# Designing a helical minibinder for a DUF2845 protein

A site built mostly from β-strands poses an awkward chemical problem. Nonpolar side chains lie among charged ones and exposed backbone groups, so a helical binder must cover the former while finding partners for any polar atoms it buries. The target here is a DUF2845 domain-containing protein from *Chitinibacter*. Every structure and binding effect described below comes from computation rather than measurement.

Target sequence: MLAHAETNMRCGNYIIGAGNTRDEIVSRCGEPADKRTSTLPSTYRNRHGEIVVDSSKPAQEISEWVYNFGSDKLMMQLRFVDGQLQDVKTLGYGY

Starting binder, with three helices: QQQQEEEDEREFQRQMRKLMRMYERYKNYDEMRRMIESFLRLLRQNEASMSRYQLAQLINQFLAWLREEERELQQ

Here is the predicted structure of the unmutated complex.
């Protein structure tokens, strides 16, 4: 049983969610108003149950895109991990 | 710029509050409690070498994993 509802972003007649690539999103929704990219270390749970950095793996790429649809609509944030859309959430009203 | 740094700090604190609520919720479940404690140690060890943005993202990732574990316990 799912504990929370999924959020999707609507661009005209298109619905953006899990499974859409970054290129598809730009094609359907245009360029985001803001992009932010960073890295995170990969981690794993060792045999003792501890969360540790996995230095044998490359850092994960984290990207966040913000879409602004104007002052009368909520902005939307897309978060990607290694190029895959992981979540969509609302932010405050746009500008 | 300074506004972005303030926003990153607020997001980090928000994520930390979520993590501490999860810790309180599971403090009597030894495996979950120890895992959260281990993650808190990881955060402390990396605090000087990672930005507040990165730390908030790492917490967000760990919380997503914990929510999945919580769902499995409810099944």
């Amino acid at each position: 049983m799912l504990a929370h509802a999924e959020t999707n972003m609507r661009c005209g007649n298109y619905i953006i969610g899990a499974g859409n690539t970054r290129d598809e999103i730009v094609s359907r929704c245009g360029e985001p108003a803001d992009k932010r990219t960073s890295t995170l270390p990969s981690t794993y749970r060792n045999r003792h149950g501890e969360i540790v950095v996995d230095s044998s793996k490359p850092a994960q790429e984290i990207s966040e895109w913000v879409y602004n649809f104007g002052s009368d609509k909520l902005m939307m944030q897309l978060r990607f991990v290694d190029g895959q859309l992981q979540d969509v959430k609302t932010l405050g009203y746009g500008y | 710029q300074q506004q972005q740094e303030e926003e990153d700090e607020r997001e980090f604190q928000r994520q930390m509050r979520k993590l501490m609520r999860m810790y309180e919720r599971y403090k009597n479940y030894d495996e979950m409690r120890r895992m959260i404690e281990s993650f808190l140690r990881l955060l402390r060890q990396n605090e000087a070498s990672m930005s507040r943005y990165q730390l908030a993202q790492l917490i967000n990732q760990f919380l997503a994993w914990l929510r999945e574990e919580e769902r499995e316990l409810q099944q």

Each variant is compared with the working design, the best so far. Edits always refer to binder positions.

## Q57D

The binder's Gln57, in helix 3, rests against target Leu40 and Ile62 and hydrogen-bonds to Glu64 and Arg79. Predicted affinity decreases sharply with aspartate, and the model cannot place the binder reliably. A shorter, negatively charged side chain probably fits poorly beside target Glu64.

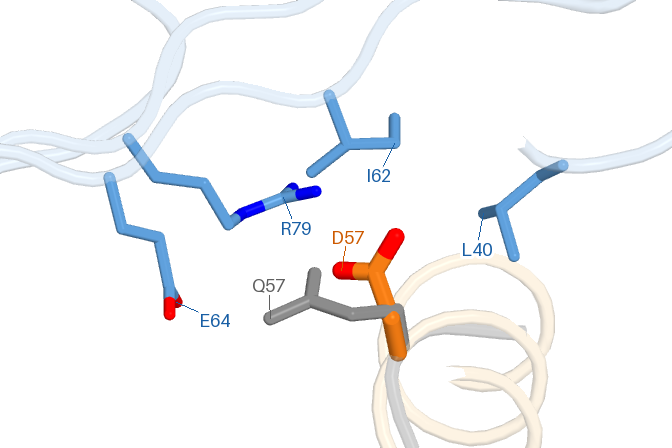
Q57D, laid onto the earlier pose, with target Leu40, Ile62, Glu64 and Arg79 (old side chain gray, new orange, target blue). Each close-up shows one of several predicted models, with close polar atoms joined by dashes; the text follows the consensus of the predictions, so the two can differ.

## D8N/Q61M/F62A

Binder Asp8 forms a salt bridge with target Arg36, Gln61 hydrogen-bonds to target Gln60, and Phe62 contacts target Ile51. The calculation disfavors this variant. Asn8 offers only a hydrogen bond, while Met61 and Ala62 merely graze their partners. Any of these losses could be responsible.

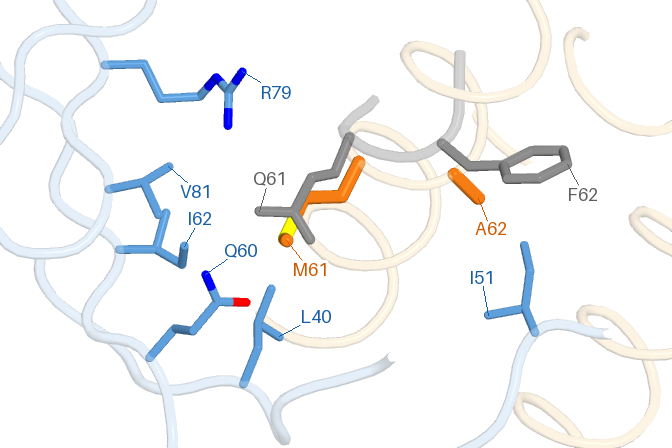
Q61M and F62A near target Ile51 and Gln60.

## S38A

The binder's Ser38, in helix 2, touches target Glu50 and hydrogen-bonds to the backbone of Ile51. Alanine is predicted to bind far worse. The pose shifts, Ala38 lands on target Leu40, and other binder residues lose their packing on target Arg45 and Ile51. The hydroxyl seems to hold this helix in register.

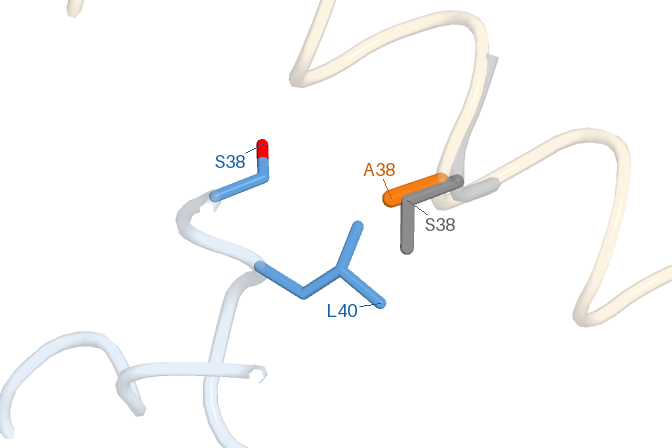
S38A with target Ser38 and Leu40, the old binder laid onto the new pose.

## Q54V

Binder Gln54 hydrogen-bonds to the backbone of target Thr39. Valine is predicted to diminish binding. It only brushes the strand, and its side chain has no polar group to replace that bond.

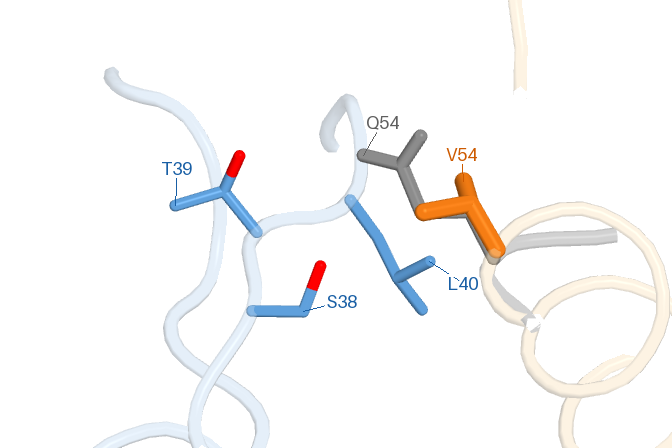
Q54V beside target Ser38, Thr39 and Leu40.

## Y53W

Binder Tyr53 lies against target Arg36, Ser38 and Glu64, hydrogen-bonding to the last. Predicted affinity increases, and Y53W enters the working design. Tryptophan keeps these contacts and adds target Thr37 and Ile62, probably because indole offers a broader face while still donating a hydrogen bond. Binder Arg41 and Leu42 also engage target residues 50–52, although Gln57 loses its bond to target Arg79.

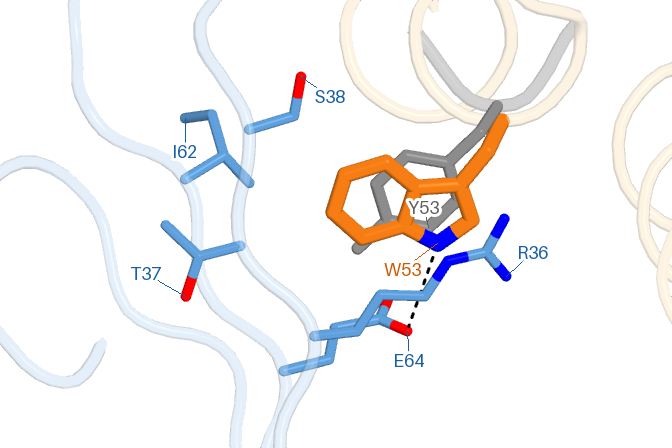
Y53W with target Arg36, Thr37, Ser38, Ile62 and Glu64.

## L58I

The binder's Leu58 sits on target Leu40. Its isomer is strongly disfavored by the calculation. Ile58 still touches Leu40, but binder Leu42 loses target Ile51 and Val52. Branching next to the backbone may disturb the helix packing, though the local contacts do not explain so large a penalty.

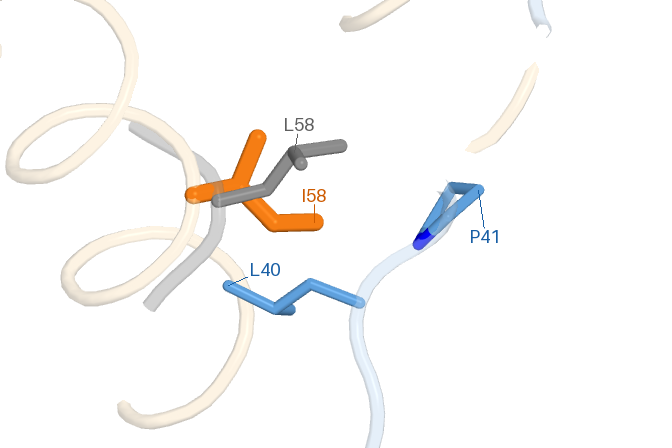
L58I beside target Leu40 and Pro41.

## D8T

This edit changes only binder Asp8, the salt-bridge partner of target Arg36. The variant is less likely to bind, by the model. Thr8 keeps a hydrogen bond, and new salt bridges elsewhere do not compensate. As with Asn8, the missing negative charge is a plausible cause.

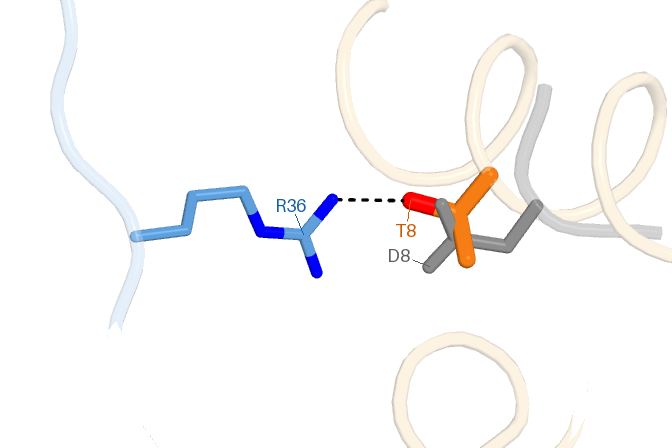
D8T facing target Arg36.

## S38R

Arginine replaces binder Ser38, which bonds to the backbone of target Ile51. Predicted affinity falls steeply. Arg38 pairs with target Glu50, but the backbone bond disappears, as do the salt bridges from binder Glu31 and Arg41. Both alanine and arginine give up that backbone bond, suggesting that it matters more than a charge pair here.

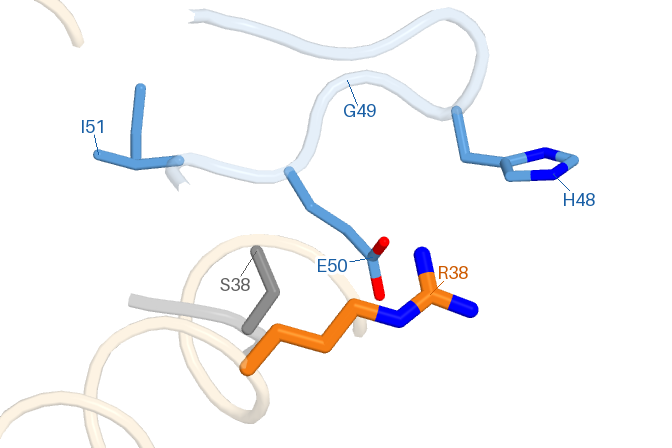
S38R with target His48, Gly49, Glu50 and Ile51.

## R34G

Binder Arg34 leans on target Gly49 and Glu50. Glycine is predicted to bind worse. It makes no lasting contact, and binder Arg41 and Leu42 lose their hold on target residues 50–52. Glycine's flexibility may also loosen helix 2.

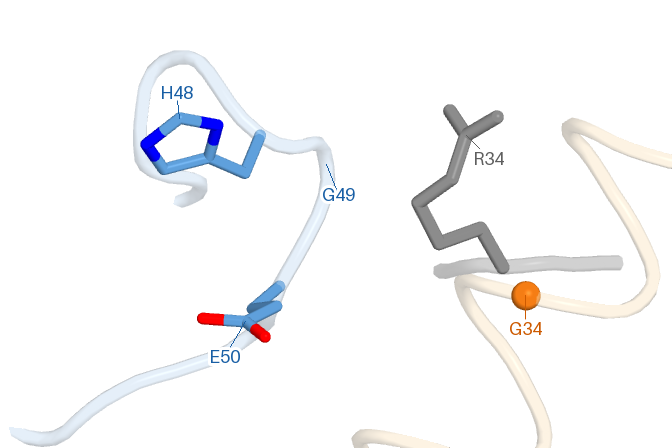
R34G near target His48, Gly49 and Glu50.

## L58W

Binder Leu58, whose partner is target Leu40, now becomes tryptophan. This is predicted to boost binding, and L58W is carried forward. Trp58 keeps Leu40 and extends over target Pro41 and Thr43. Unlike isoleucine, the large ring reaches additional surface, which probably explains the gain.

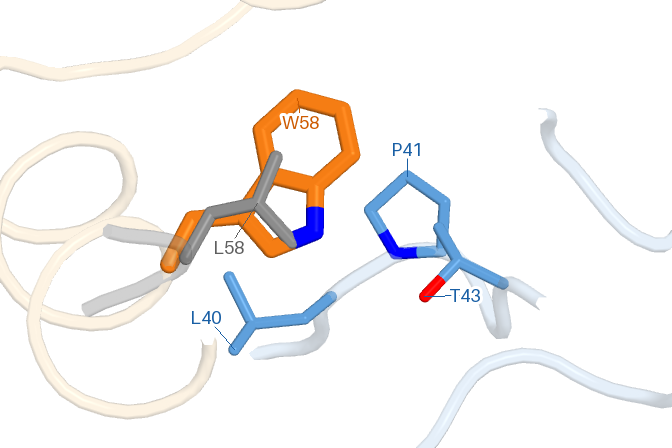
L58W with target Leu40, Pro41 and Thr43.

## E11Q/R34E/M35E

Binder Glu11 grazes target Lys89, Arg34 touches target Glu50 and bonds to the His48 backbone, and Met35 lies on target Arg45 and Ile51. The trio is much less likely to bind, by the model. Glu35 pairs with Arg45 but gives up the packing, Glu34 disengages, and Gln11 makes little contact. Repulsion from target Glu50 may contribute, but no edit can be singled out.

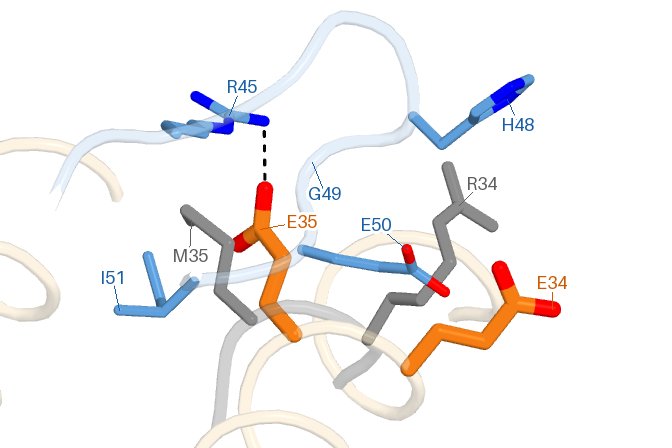
M35E and R34E near target Arg45, His48, Glu50 and Ile51.

## Q1N/K18E/F62V

Binder Gln1 and Lys18 have no stable target partners, whereas Phe62 touches target Ile51. The calculation favors the combination, so all three edits join the working design. Val62 keeps the Ile51 contact, and Asn1 and Glu18 stay clear of the target. The contacts neither explain the gain nor show which edit supplies it.

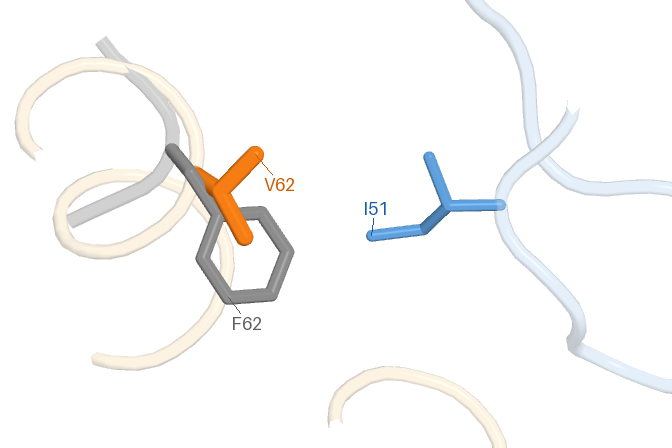
F62V beside target Ile51.

## N46Y

The binder's Asn46 makes no lasting target contact. Tyrosine leaves predicted affinity about the same and is not kept. It reaches target Pro41 and Val53, but binder Gln57 loses target Leu40, so gain and loss may cancel.

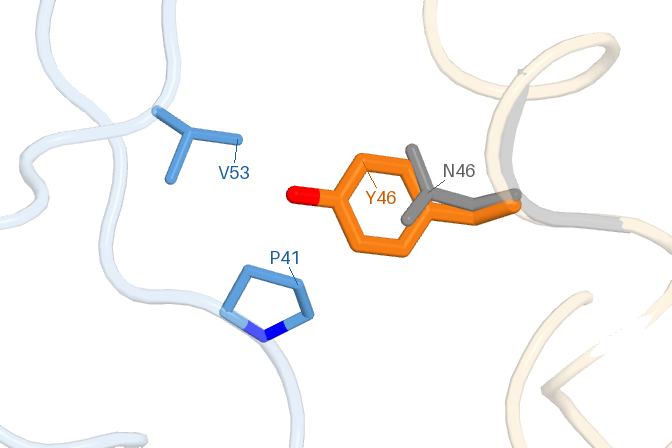
N46Y with target Pro41 and Val53.

## R44K/N46Y/W65M

Binder Arg44 and Asn46 lack stable partners, while Trp65 covers target Thr43, Tyr44 and Ile51. The calculation is essentially indifferent, and the working design stands. Lys44 stays free, Tyr46 again meets target Pro41 and Val53, and Met65 contacts target Arg45 and Ile51. One set of packing contacts seems to substitute for another.

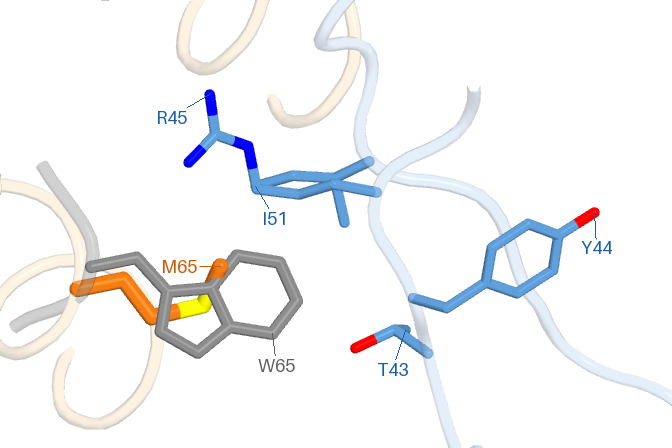
W65M with target Thr43, Tyr44, Arg45 and Ile51.

## Q74N

Binder Gln74, near the end of helix 3, has no regular contact with the target. Predicted binding hardly changes, so glutamine stays. Asn74 is equally unengaged, as expected for a conservative swap outside the interface.

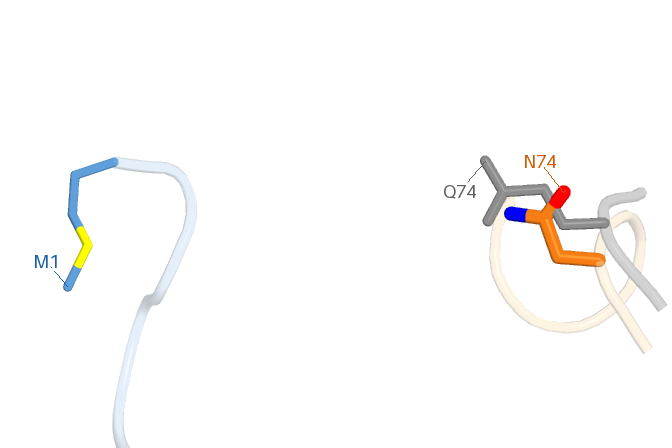
Q74N with target Met1.

## W58F/Q61P/W65E

Binder Trp58 spans target Leu40, Pro41 and Thr43, Gln61 bonds to target Gln60, and Trp65 covers target Thr43, Tyr44 and Ile51. Together these edits are predicted to diminish binding. Phe58 loses Leu40, Pro61 loses its partner, and Glu65 trades packing for a salt bridge with target Arg45. Binder Gln54 and Gln57 also lose hydrogen bonds. Proline may distort helix 3, but its effect is not isolated.

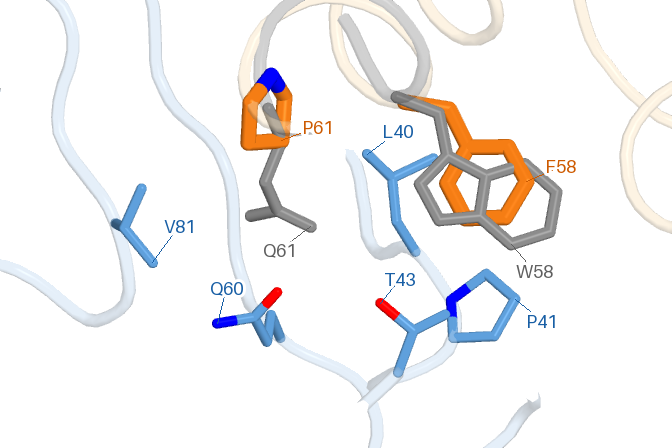
W58F and Q61P near target Leu40, Pro41, Thr43 and Gln60.

## E24R/N28G/N46Y

Binder Glu24, Asn28 and Asn46 all lack persistent target contacts. The variant is predicted to bind about as well as the working design and is set aside. Arg24 and Gly28 remain unengaged, and Tyr46's packing on target Pro41 and Val53 again brings no evident benefit.

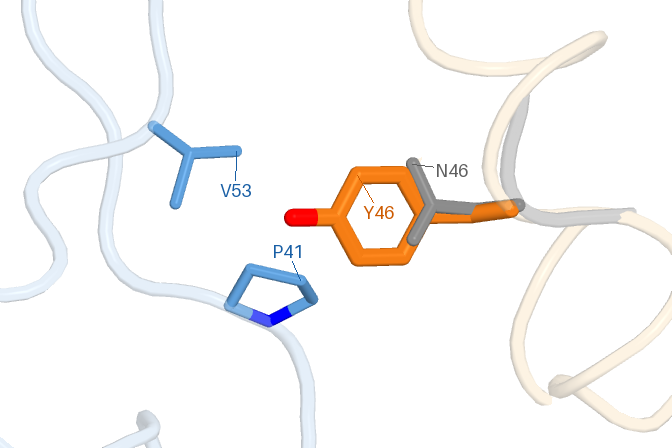
N46Y beside target Pro41 and Val53.

## W65F

Here phenylalanine alone replaces binder Trp65, which rests on target Thr43, Tyr44 and Ile51. Predicted affinity holds roughly level, and tryptophan is retained. Phe65 makes no stable contact and binder Val62 loses Ile51, suggesting that this edge of the interface contributes little.

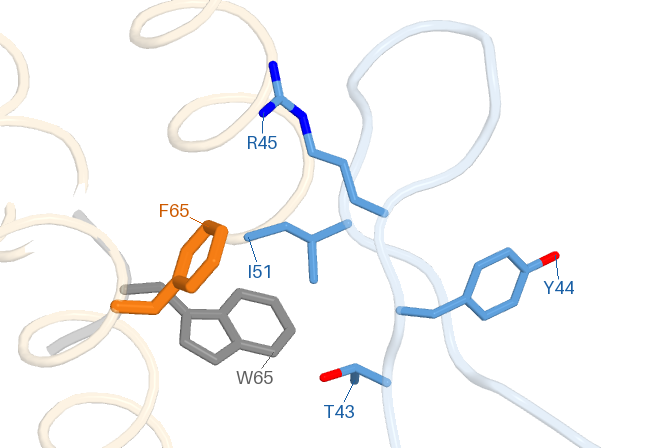
W65F near target Thr43, Tyr44, Arg45 and Ile51.

## The resulting design

The best design carries Q1N/K18E/Y53W/L58W/F62V. It is predicted to bind far better than the starting binder, with a confidently modelled interface.

Final sequence: NQQQEEEDEREFQRQMRELMRMYERYKNYDEMRRMIESFLRLLRQNEASMSRWQLAQWINQVLAWLREEERELQQ

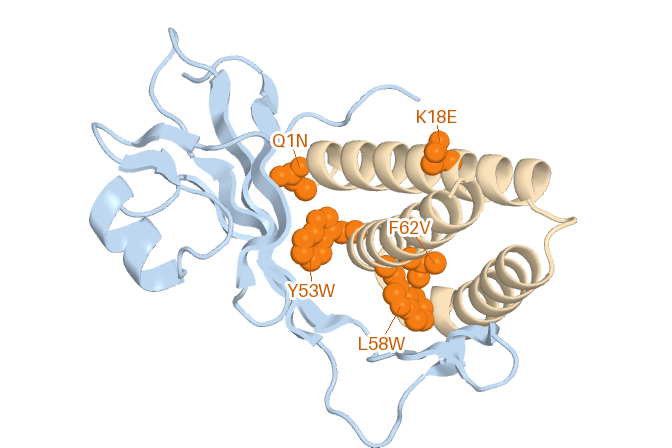
The final complex, with the target pale blue, the binder pale orange and side chains that differ from the start as orange spheres.

## What this target wants from a binder

The predictions favor two broad aromatic side chains on helix 3: Trp53 across target residues 36–38, Ile62 and Glu64, and Trp58 over target Leu40, Pro41 and Thr43. They also favor precisely placed polar groups. Binder Ser38 and Gln54 bond to the target backbone at Ile51 and Thr39, Gln57 bonds to target Glu64, and Asp8 supplies a negative charge for target Arg36. Binder Arg34 is preferred over glycine, and Met35, Leu42 and Val62 cover target Ile51.

Avoid aspartate at binder position 57, isoleucine at 58, and replacements that remove the backbone bonds at 38 and 54. Positions 46, 65 and 74 appear more tolerant. In these predictions, a new salt bridge does not rescue a variant that gives up a backbone hydrogen bond or established packing.